The target was acyl carrier protein.

Target sequence: MNNILESDVGKRVVAVISKKFNIKEEINGSANFINDFGADSIDVVELIMELEEEFGIEIPAEESEKILTADLAILYIQAHI

Starting antibody Fv, numbered sequentially along the heavy and light chains: VH: QVQLVQSGAEVKKPGASVKVSCKASGYTFTNYTMHWVRQAPGQGLEYMGWISPDGSITNYAQKFQGRVTMTRDTSISTVYMEVRRLRSDDTAVYYCATFKGKDRVWGQGTLVTVSS VL: DIVMTQSPSSLSASVGDRVTITCRASQNIYSLFHWYQHEPGKAPKLLIYAASRRQGGVTSRFSGSGSGTDFTLTISTLQPEDFATYYCLQQSGLQQTFGGGTKVDIK

Here is the predicted structure of the unmutated complex.
């Protein structure tokens, strides 16, 4: 089974998330930033901004409010590179 | 510089399948998502979907779910787009396109004609 | 999906006329919005990117304005070579969507 977290984009997204939330273990791509990593709304906004910088893309608020998992972040980024 | 060269025109009967290829020339091709767009005669441009650079993720517009498959062979810098169970209204020019910075690089188009 | 409502669907104008074409997005897409010119038998040609920025090599009589949900393409002085169909495109969503197109006929 291919794991999208192992793609180039996937590895880079996981690195940003792991650094932001100080996660040392393997990340489940479907884990929810709020419910499973304890993010508040400010943490999510900051994460989105860091992803924008890492990939050189703009993520409008209407799209970023849907991006609550690593899997969803990777999907959006892949659509826009 | 990236160029996208598509396979030649095809004539198909209803119910058949068609597989259009899109080959990149240029060593940076594998950094970009490939998009597919079509235009039926007398109609506007219609977005079909995309495949990620390594081919691991695809996303299809709802109209094409279940009938379209995109695949990627990175060893020959080629993306394939297959439409199954063709109907006469699938007659169109099919384009591959990739995004390079602010520019979109387009293939030359592939005419697929579906007729009995 | 993000719906792009483009108008008019067609128009006829004389050489020298000012032409405006509009697109409205069903949600805020910021400036992730582009205008294309399309001639039969050719791939679409990018005219305006990021709502208002002219692509290199595009004549200054083409300009774009707007942000958010309402966007306008203006041809300040229509020329015979501007016969084509124009499409808007949004690049905000997971899938891109085109407007319905505007066919410009020169009288």

All structures were computed, and every outcome reflects a predicted interface rather than a measured affinity.

The first candidate combined heavy Tyr32→Phe and Ile57→Phe with light Ser92→Phe and Gly93→Leu. Heavy Tyr32 had grazed target Ile81, heavy Ile57 had rested against Ile4 and Gln78, and both light residues had hydrogen-bonded through their backbones to His80, Ser92 also to Tyr76. Predicted affinity declined sharply. No reliable pose emerged, possibly because bulky side chains crowded the close approach of CDR-L3.

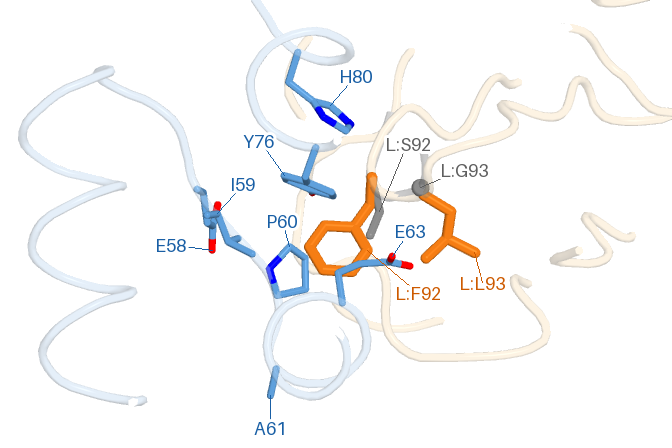
Light Ser92→Phe and Gly93→Leu overlaid on the parent's pose near target Tyr76 and His80, with old side chains gray, new ones orange and target residues blue. Here and below, any dashes link polar atoms that lie close in one sampled model; the discussion ignores those that don't recur across predictions.

The next candidate carried heavy Trp50→Tyr and light Asn28→Lys, Tyr30→Leu and Ser92→Leu. Heavy Trp50 had covered target Leu75, Gln78 and Ala79. Light Asn28 had skimmed Pro60 and Glu62, while light Tyr30 had contacted Glu58 and Pro60 and hydrogen-bonded to the Ala61 backbone. The modelled complex was much weaker. It had no dependable geometry, though reduced aromatic coverage of the target helix may have contributed.

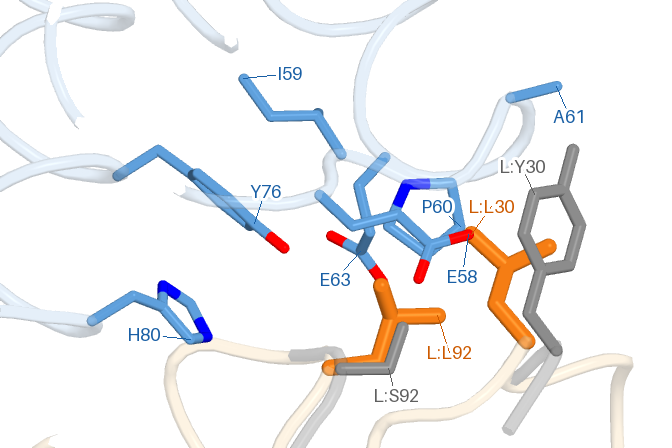
Light Tyr30→Leu and Ser92→Leu on the parent's pose, near target Glu58, Pro60 and His80.

Light Tyr30→Leu was then paired with light Leu32→Ile and Gly93→Phe. Like Tyr30, light Leu32 had lain against target Glu58 and Pro60. These replacements greatly reduced predicted binding. Light Phe93 reached Glu63, Lys66, Ile67, Leu72 and Tyr76, but light Leu30 and Ile32 lost Glu58, and heavy Thr33 lost its backbone bond to Ile81. The added ring may have shifted the binder at the expense of existing contacts.

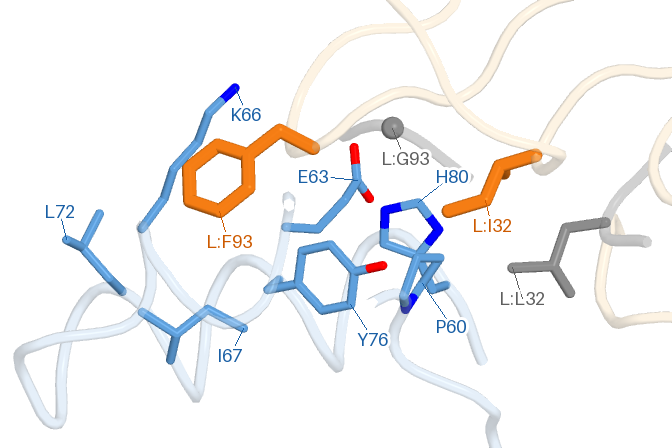
Light Gly93→Phe and Leu32→Ile with target Pro60, Glu63, Tyr76 and His80.

Heavy Ile57→Asn accompanied light Ser92→Asn, Gly93→Leu and Leu94→Ser. Light Leu94 had sat against target Leu75 and Tyr76, beside the backbone bonds to His80. The computed interface was far less stable. The binder could not be placed reliably; plausibly, two hydrophobic contacts had turned polar while light position 93 again became crowded.

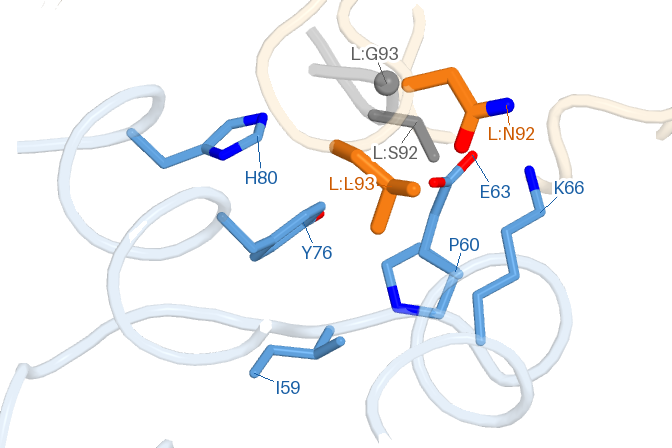
Light Gly93→Leu and Ser92→Asn on the parent's pose, near target Glu63, Tyr76 and His80.

Heavy Thr33→Val and Asp54→Glu came next. Heavy Thr33 had hydrogen-bonded to the backbones of target Gln78 and Ile81, whereas heavy Asp54 had only brushed Ser7. Predicted affinity fell steeply, and no credible pose remained. Valine matches threonine in shape but lacks its hydroxyl, so losing the Gln78 bond was a likely, though unisolated, cause.

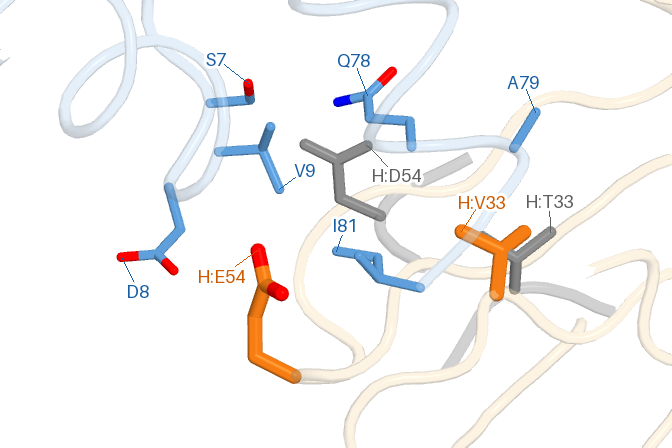
Heavy Thr33→Val and Asp54→Glu with target Ser7, Gln78 and Ile81.

Another candidate joined heavy Ile57→Gln and Phe99→Tyr to light Tyr30→Asp and Leu94→Val. Heavy Phe99 had marginal contact with target Ile81; the others had met Ile4 and Gln78, the loop around Pro60, and Leu75 and Tyr76, respectively. The predicted complex was substantially weaker and had no settled pose. Light Asp30 may have been repelled by nearby Glu58 and Glu62.

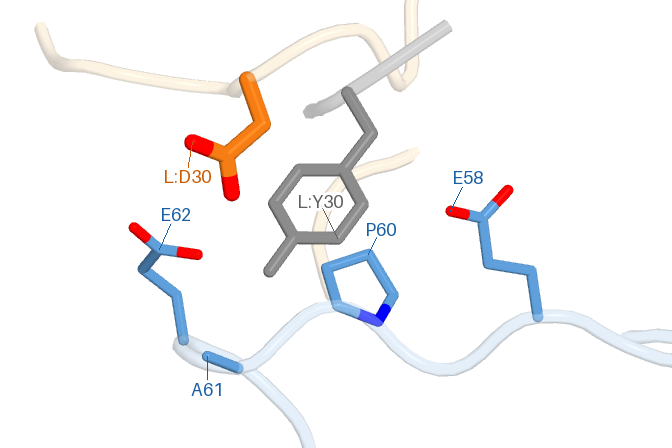
Light Tyr30→Asp on the parent's pose, beside target Glu58, Pro60 and Glu62.

Heavy Asn31→Asp and Ser52→Asn were tested with light Tyr30→Ser. Heavy Asn31 had grazed target Ile81, heavy Ser52 had touched Gln78, and light Tyr30 had spanned Glu58 and Pro60 while bonding to Ala61. The set improved predicted binding and became the parent. The heavy residues kept their partners, while light Ser30 hydrogen-bonded to Glu58 and stayed against Pro60. A small, neutral hydrogen-bond donor may suit this acidic patch, although its contribution was not isolated.

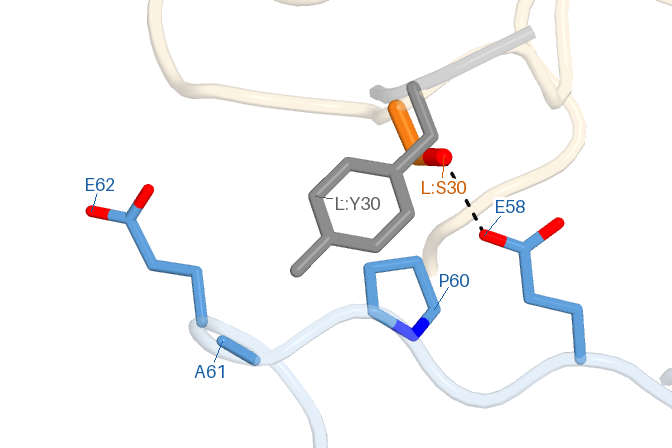
Light Tyr30→Ser with target Glu58, Pro60, Ala61 and Glu62.

Heavy Met34→Ile and Lys100→Arg were then combined with light Asn28→Ser and Ile29→Val. Heavy Met34 had no persistent contact, heavy Lys100 had leaned on target Ile81, and the light residues had skimmed Glu62 and Pro60, respectively. The modelled interface was more stable, and all four replacements were carried forward. Heavy Arg100, alone among them in contacting the target steadily, kept Ile81 and added a hydrogen bond to the Phe55 backbone, perhaps aided by its longer reach. Elsewhere, heavy Asp54 bonded to the Asp8 backbone despite their like charges, light Ser30 exchanged Glu58 for Glu63, light Gln27 lost Glu63, and heavy Trp50 lost Leu75.

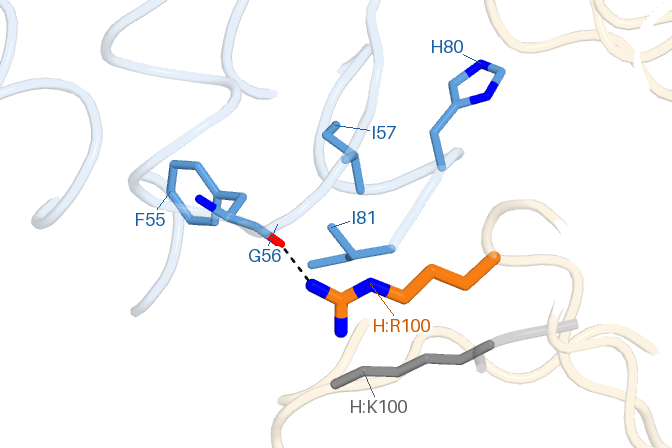
Heavy Lys100→Arg with target Phe55, Gly56 and Ile81.

The following candidate carried heavy Tyr32→Leu and light Ser30→Tyr, Ser31→Met and Gly93→Ala. Heavy Tyr32 and light Ser31 had been peripheral, but light Ser30 had bonded to target Glu63, and the light Gly93 backbone to Glu63 and His80. Predicted affinity dropped markedly. Light Tyr30 touched Glu62 without bonding to Glu63, light Ala93 met Tyr76 but lost His80, and heavy Asp54 left Asp8. Even a methyl group at light position 93 may have hindered the approach to His80.

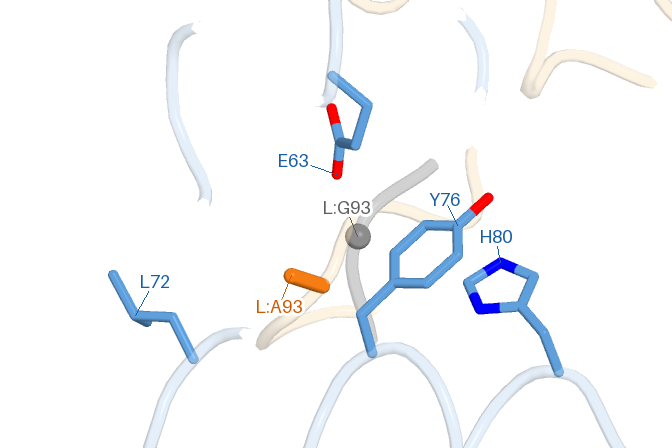
Light Gly93→Ala with target Glu63, Leu72, Tyr76 and His80.

Heavy Trp50→Thr was paired with light Arg53→Ser. The tryptophan had covered target Gln78 and Ala79, and the arginine had formed a salt bridge with Glu58. With these replacements the computed complex was much weaker, lacking any reliable pose. Removing a broad packing surface and a complementary charge together probably accounted for this.

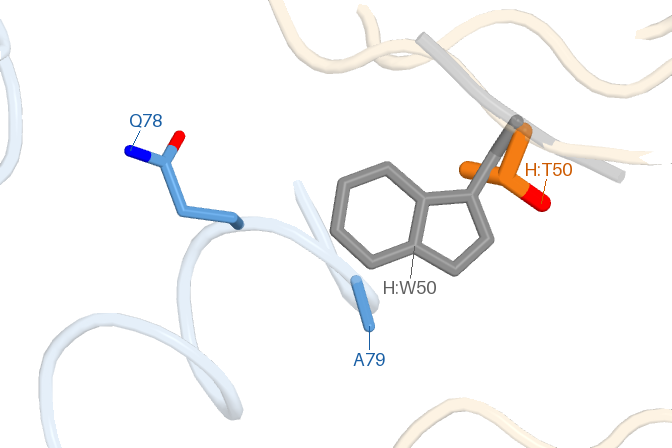
Heavy Trp50→Thr on the parent's pose, beside target Gln78 and Ala79.

Heavy Ile57→Val, Phe99→Glu and Arg100→Lys followed. Heavy Ile57 had contacted target Ile4 and Gln78, heavy Phe99 had brushed His80, and heavy Arg100 had engaged Phe55 and Ile81. The combination strongly reduced predicted binding. Heavy Val57 retained only Ile4, heavy Lys100 merely grazed Phe55 and Gly56, and light Arg53 lost its salt bridge. Shorter side chains apparently reached less of the target, and heavy Glu99 brought negative charge toward an acidic protein.

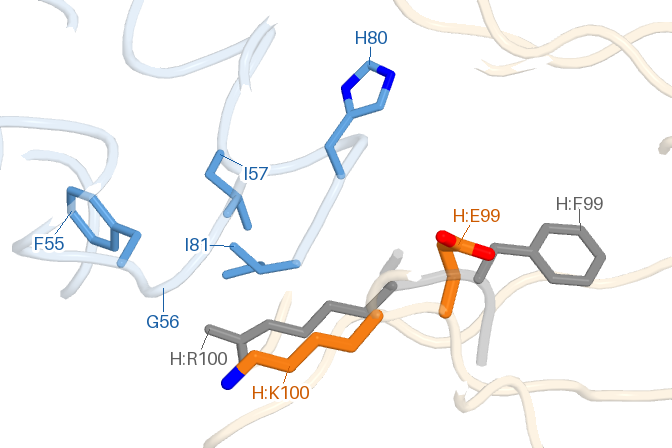
Heavy Arg100→Lys and Phe99→Glu with target Phe55, His80 and Ile81.

Heavy Tyr32→Arg, Thr33→Lys and Ile57→Arg were introduced with light Ser30→Gln. The heavy residues had lain around target Ile81, Gln78 and Ile4, and the serine had bonded to Glu63. The modelled interface was far less stable, with no trustworthy pose. Positive charge might suit this target overall, but long charged chains probably fitted poorly at these largely uncharged sites.

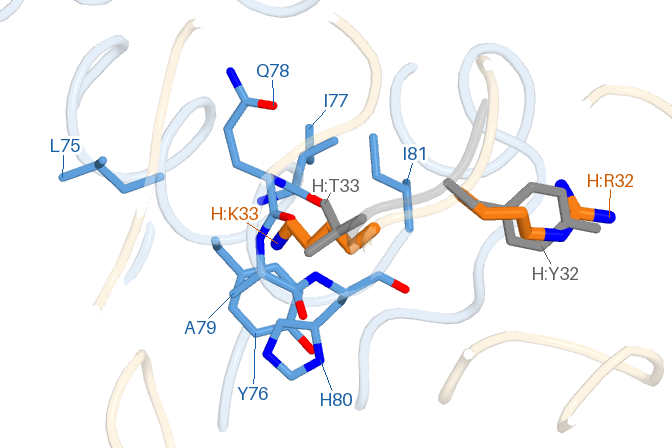
Heavy Thr33→Lys and Tyr32→Arg on the parent's pose, near target Gln78 and Ile81.

Light Gln95→Ile and Gln96→Ala altered the end of CDR-L3. The former glutamine had no lasting target contact, and the latter had only grazed target Ala79. Predicted affinity improved, and this candidate became the parent. Neither new residue touched the target steadily, so contacts did not explain the gain; an effect on loop shape was possible.

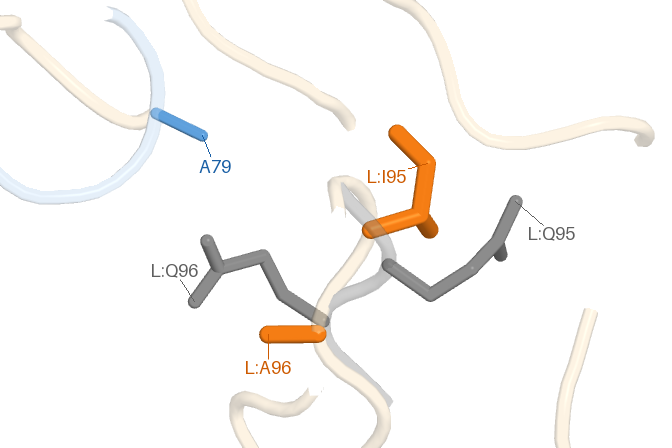
Light Gln96→Ala and Gln95→Ile with target Ala79.

Heavy Thr33→Ile, Phe99→Thr and Arg100→Leu were combined with light Ser92→Lys. Heavy Thr33 and Arg100 had bonded to the target backbone around Ile81 and Phe55, while heavy Phe99 and light Ser92 had skimmed His80 and Glu63, respectively. The predicted complex was much weaker and could not be positioned with confidence. Isoleucine and leucine side chains cannot form hydrogen bonds, which likely mattered here.

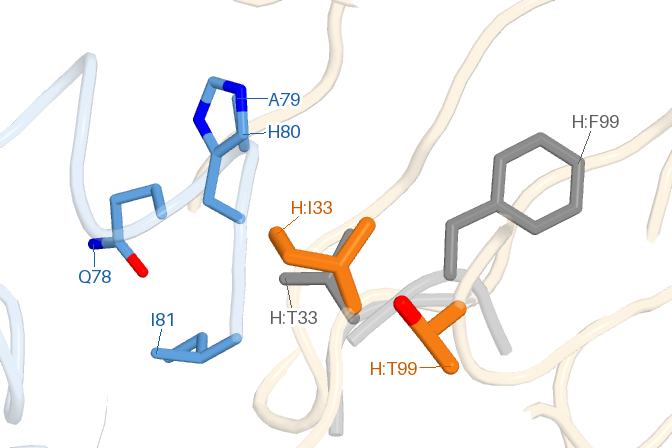
Heavy Thr33→Ile and Phe99→Thr on the parent's pose, near target Gln78, His80 and Ile81.

Heavy Arg100→Lys was tried again, with light Ser30→Ile, Leu32→Ile and Ser92→Thr. Light Ser30 had touched target Glu62 and bonded to Glu63, light Leu32 had met Pro60, and light Ser92 had brushed Glu63. Predicted binding was greatly reduced. Heavy Lys100 kept the arginine's Phe55 and Ile81 contacts this time, light Ile32 kept Pro60, and light Thr92 pressed against Glu63. However, light Ile30 lost Glu63 and the salt bridge to Glu58 disappeared, suggesting that weaker pairing with the glutamates contributed.

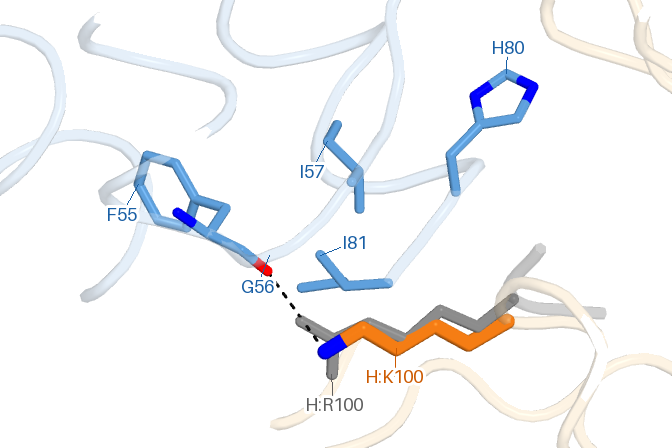
Heavy Arg100→Lys with target Phe55, Gly56 and Ile81.

Heavy Trp50→Met and Pro53→Trp changed CDR-H2, where the original residues had rested on target Gln78 and Ala79, and on Ile81, respectively. The computed interface was far less stable. The binder adopted a different pose, with heavy Trp53 against Arg12 and Glu54 and heavy Met50 skimming Glu53. Moving the large ring within the loop presumably spoiled its fit to the target's C-terminal end.

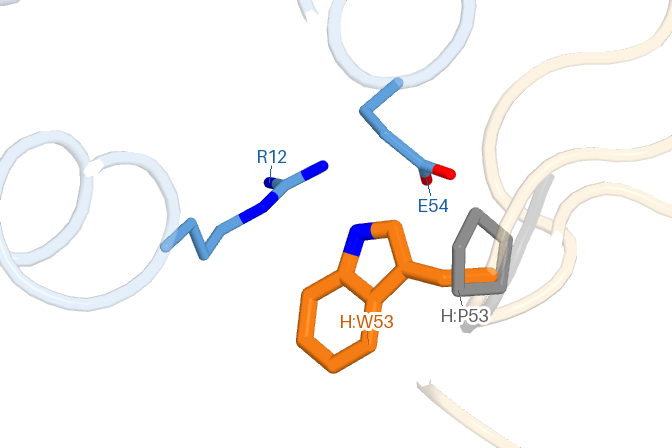
Heavy Pro53→Trp with target Arg12 and Glu54, the parent overlaid on the candidate's pose.

Heavy Thr33→Asn, Ser56→Gly and Arg100→Val accompanied light Arg53→Lys. Heavy Ser56 had only grazed target Ser7, but the others had bonded to Gln78 and Ile81, Phe55, and Glu58, respectively. Predicted affinity declined sharply, leaving no dependable pose. Valine could not supply the Phe55 bond, and asparagine and lysine may have preserved polarity without the required geometry.

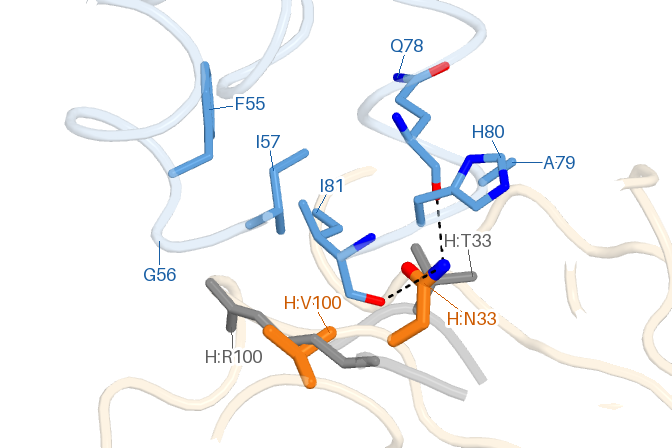
Heavy Thr33→Asn and Arg100→Val with target Phe55, Gln78 and Ile81.

Heavy Thr33→Val and His35→Tyr were combined with light Ser92→His and Leu94→Phe. Besides the threonine's hydrogen bonds, the old residues had made faint contact with target Ala79 and Glu63 and, through light Leu94, firmer contact with Leu75. The modelled complex was considerably weaker. No convincing pose formed, possibly because larger rings crowded the interface while the threonine hydroxyl was again missing.

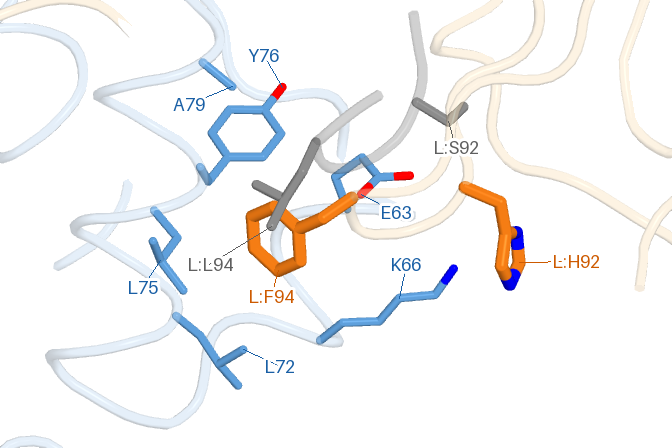
Light Leu94→Phe and Ser92→His with target Glu63, Leu75 and Tyr76.

The best design retained heavy Asn31→Asp, Met34→Ile, Ser52→Asn and Lys100→Arg, and light Asn28→Ser, Ile29→Val, Tyr30→Ser, Gln95→Ile and Gln96→Ala. It was predicted to bind far better than the start, with a confidently modelled interface.

Final sequence: VH: QVQLVQSGAEVKKPGASVKVSCKASGYTFTDYTIHWVRQAPGQGLEYMGWINPDGSITNYAQKFQGRVTMTRDTSISTVYMEVRRLRSDDTAVYYCATFRGKDRVWGQGTLVTVSS VL: DIVMTQSPSSLSASVGDRVTITCRASQSVSSLFHWYQHEPGKAPKLLIYAASRRQGGVTSRFSGSGSGTDFTLTISTLQPEDFATYYCLQQSGLIATFGGGTKVDIK

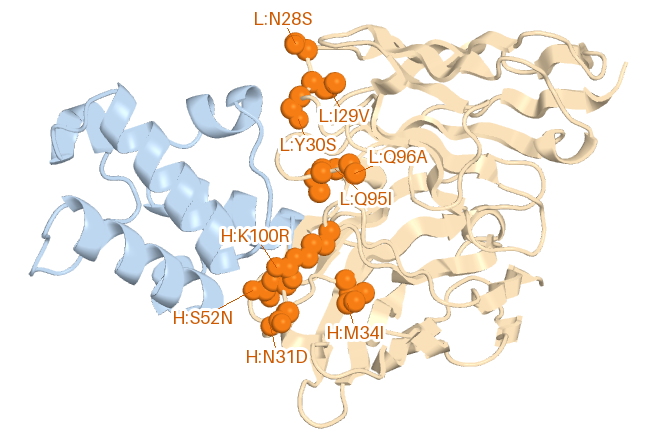
The final complex, with the target pale blue, the binder pale orange and side chains differing from the start as orange spheres.

The predictions favored a close fit around the target's C-terminal residues. Heavy Thr33 supplied a compact hydroxyl side chain and bonds to Gln78 and Ile81, heavy Asn52 a polar partner for Gln78, and heavy Arg100 a long donor for the Phe55 backbone. Nonpolar packing came from heavy Trp50 on Gln78 and Ala79, heavy Pro53 on Ile81, heavy Ile57 on Ile4 and Gln78, and light Leu94 on Leu75. Light Gln91 and Gly93 held His80 through their backbones, and heavy Asp54 bonded to the Asp8 backbone. Along the acidic stretch, the preferred arrangement was positive light Arg53 at Glu58, hydrophobic light Leu32 at Pro60, and small, polar light Ser30 at Glu63.

The predictions argued against any side chain at light position 93, added bulk at light position 92, large or acidic residues at light position 30, and replacing heavy Thr33, Trp50, Ile57 or Arg100, or light Arg53 or Leu94. Because replacements were always tested in groups, each single-position preference remained an inference.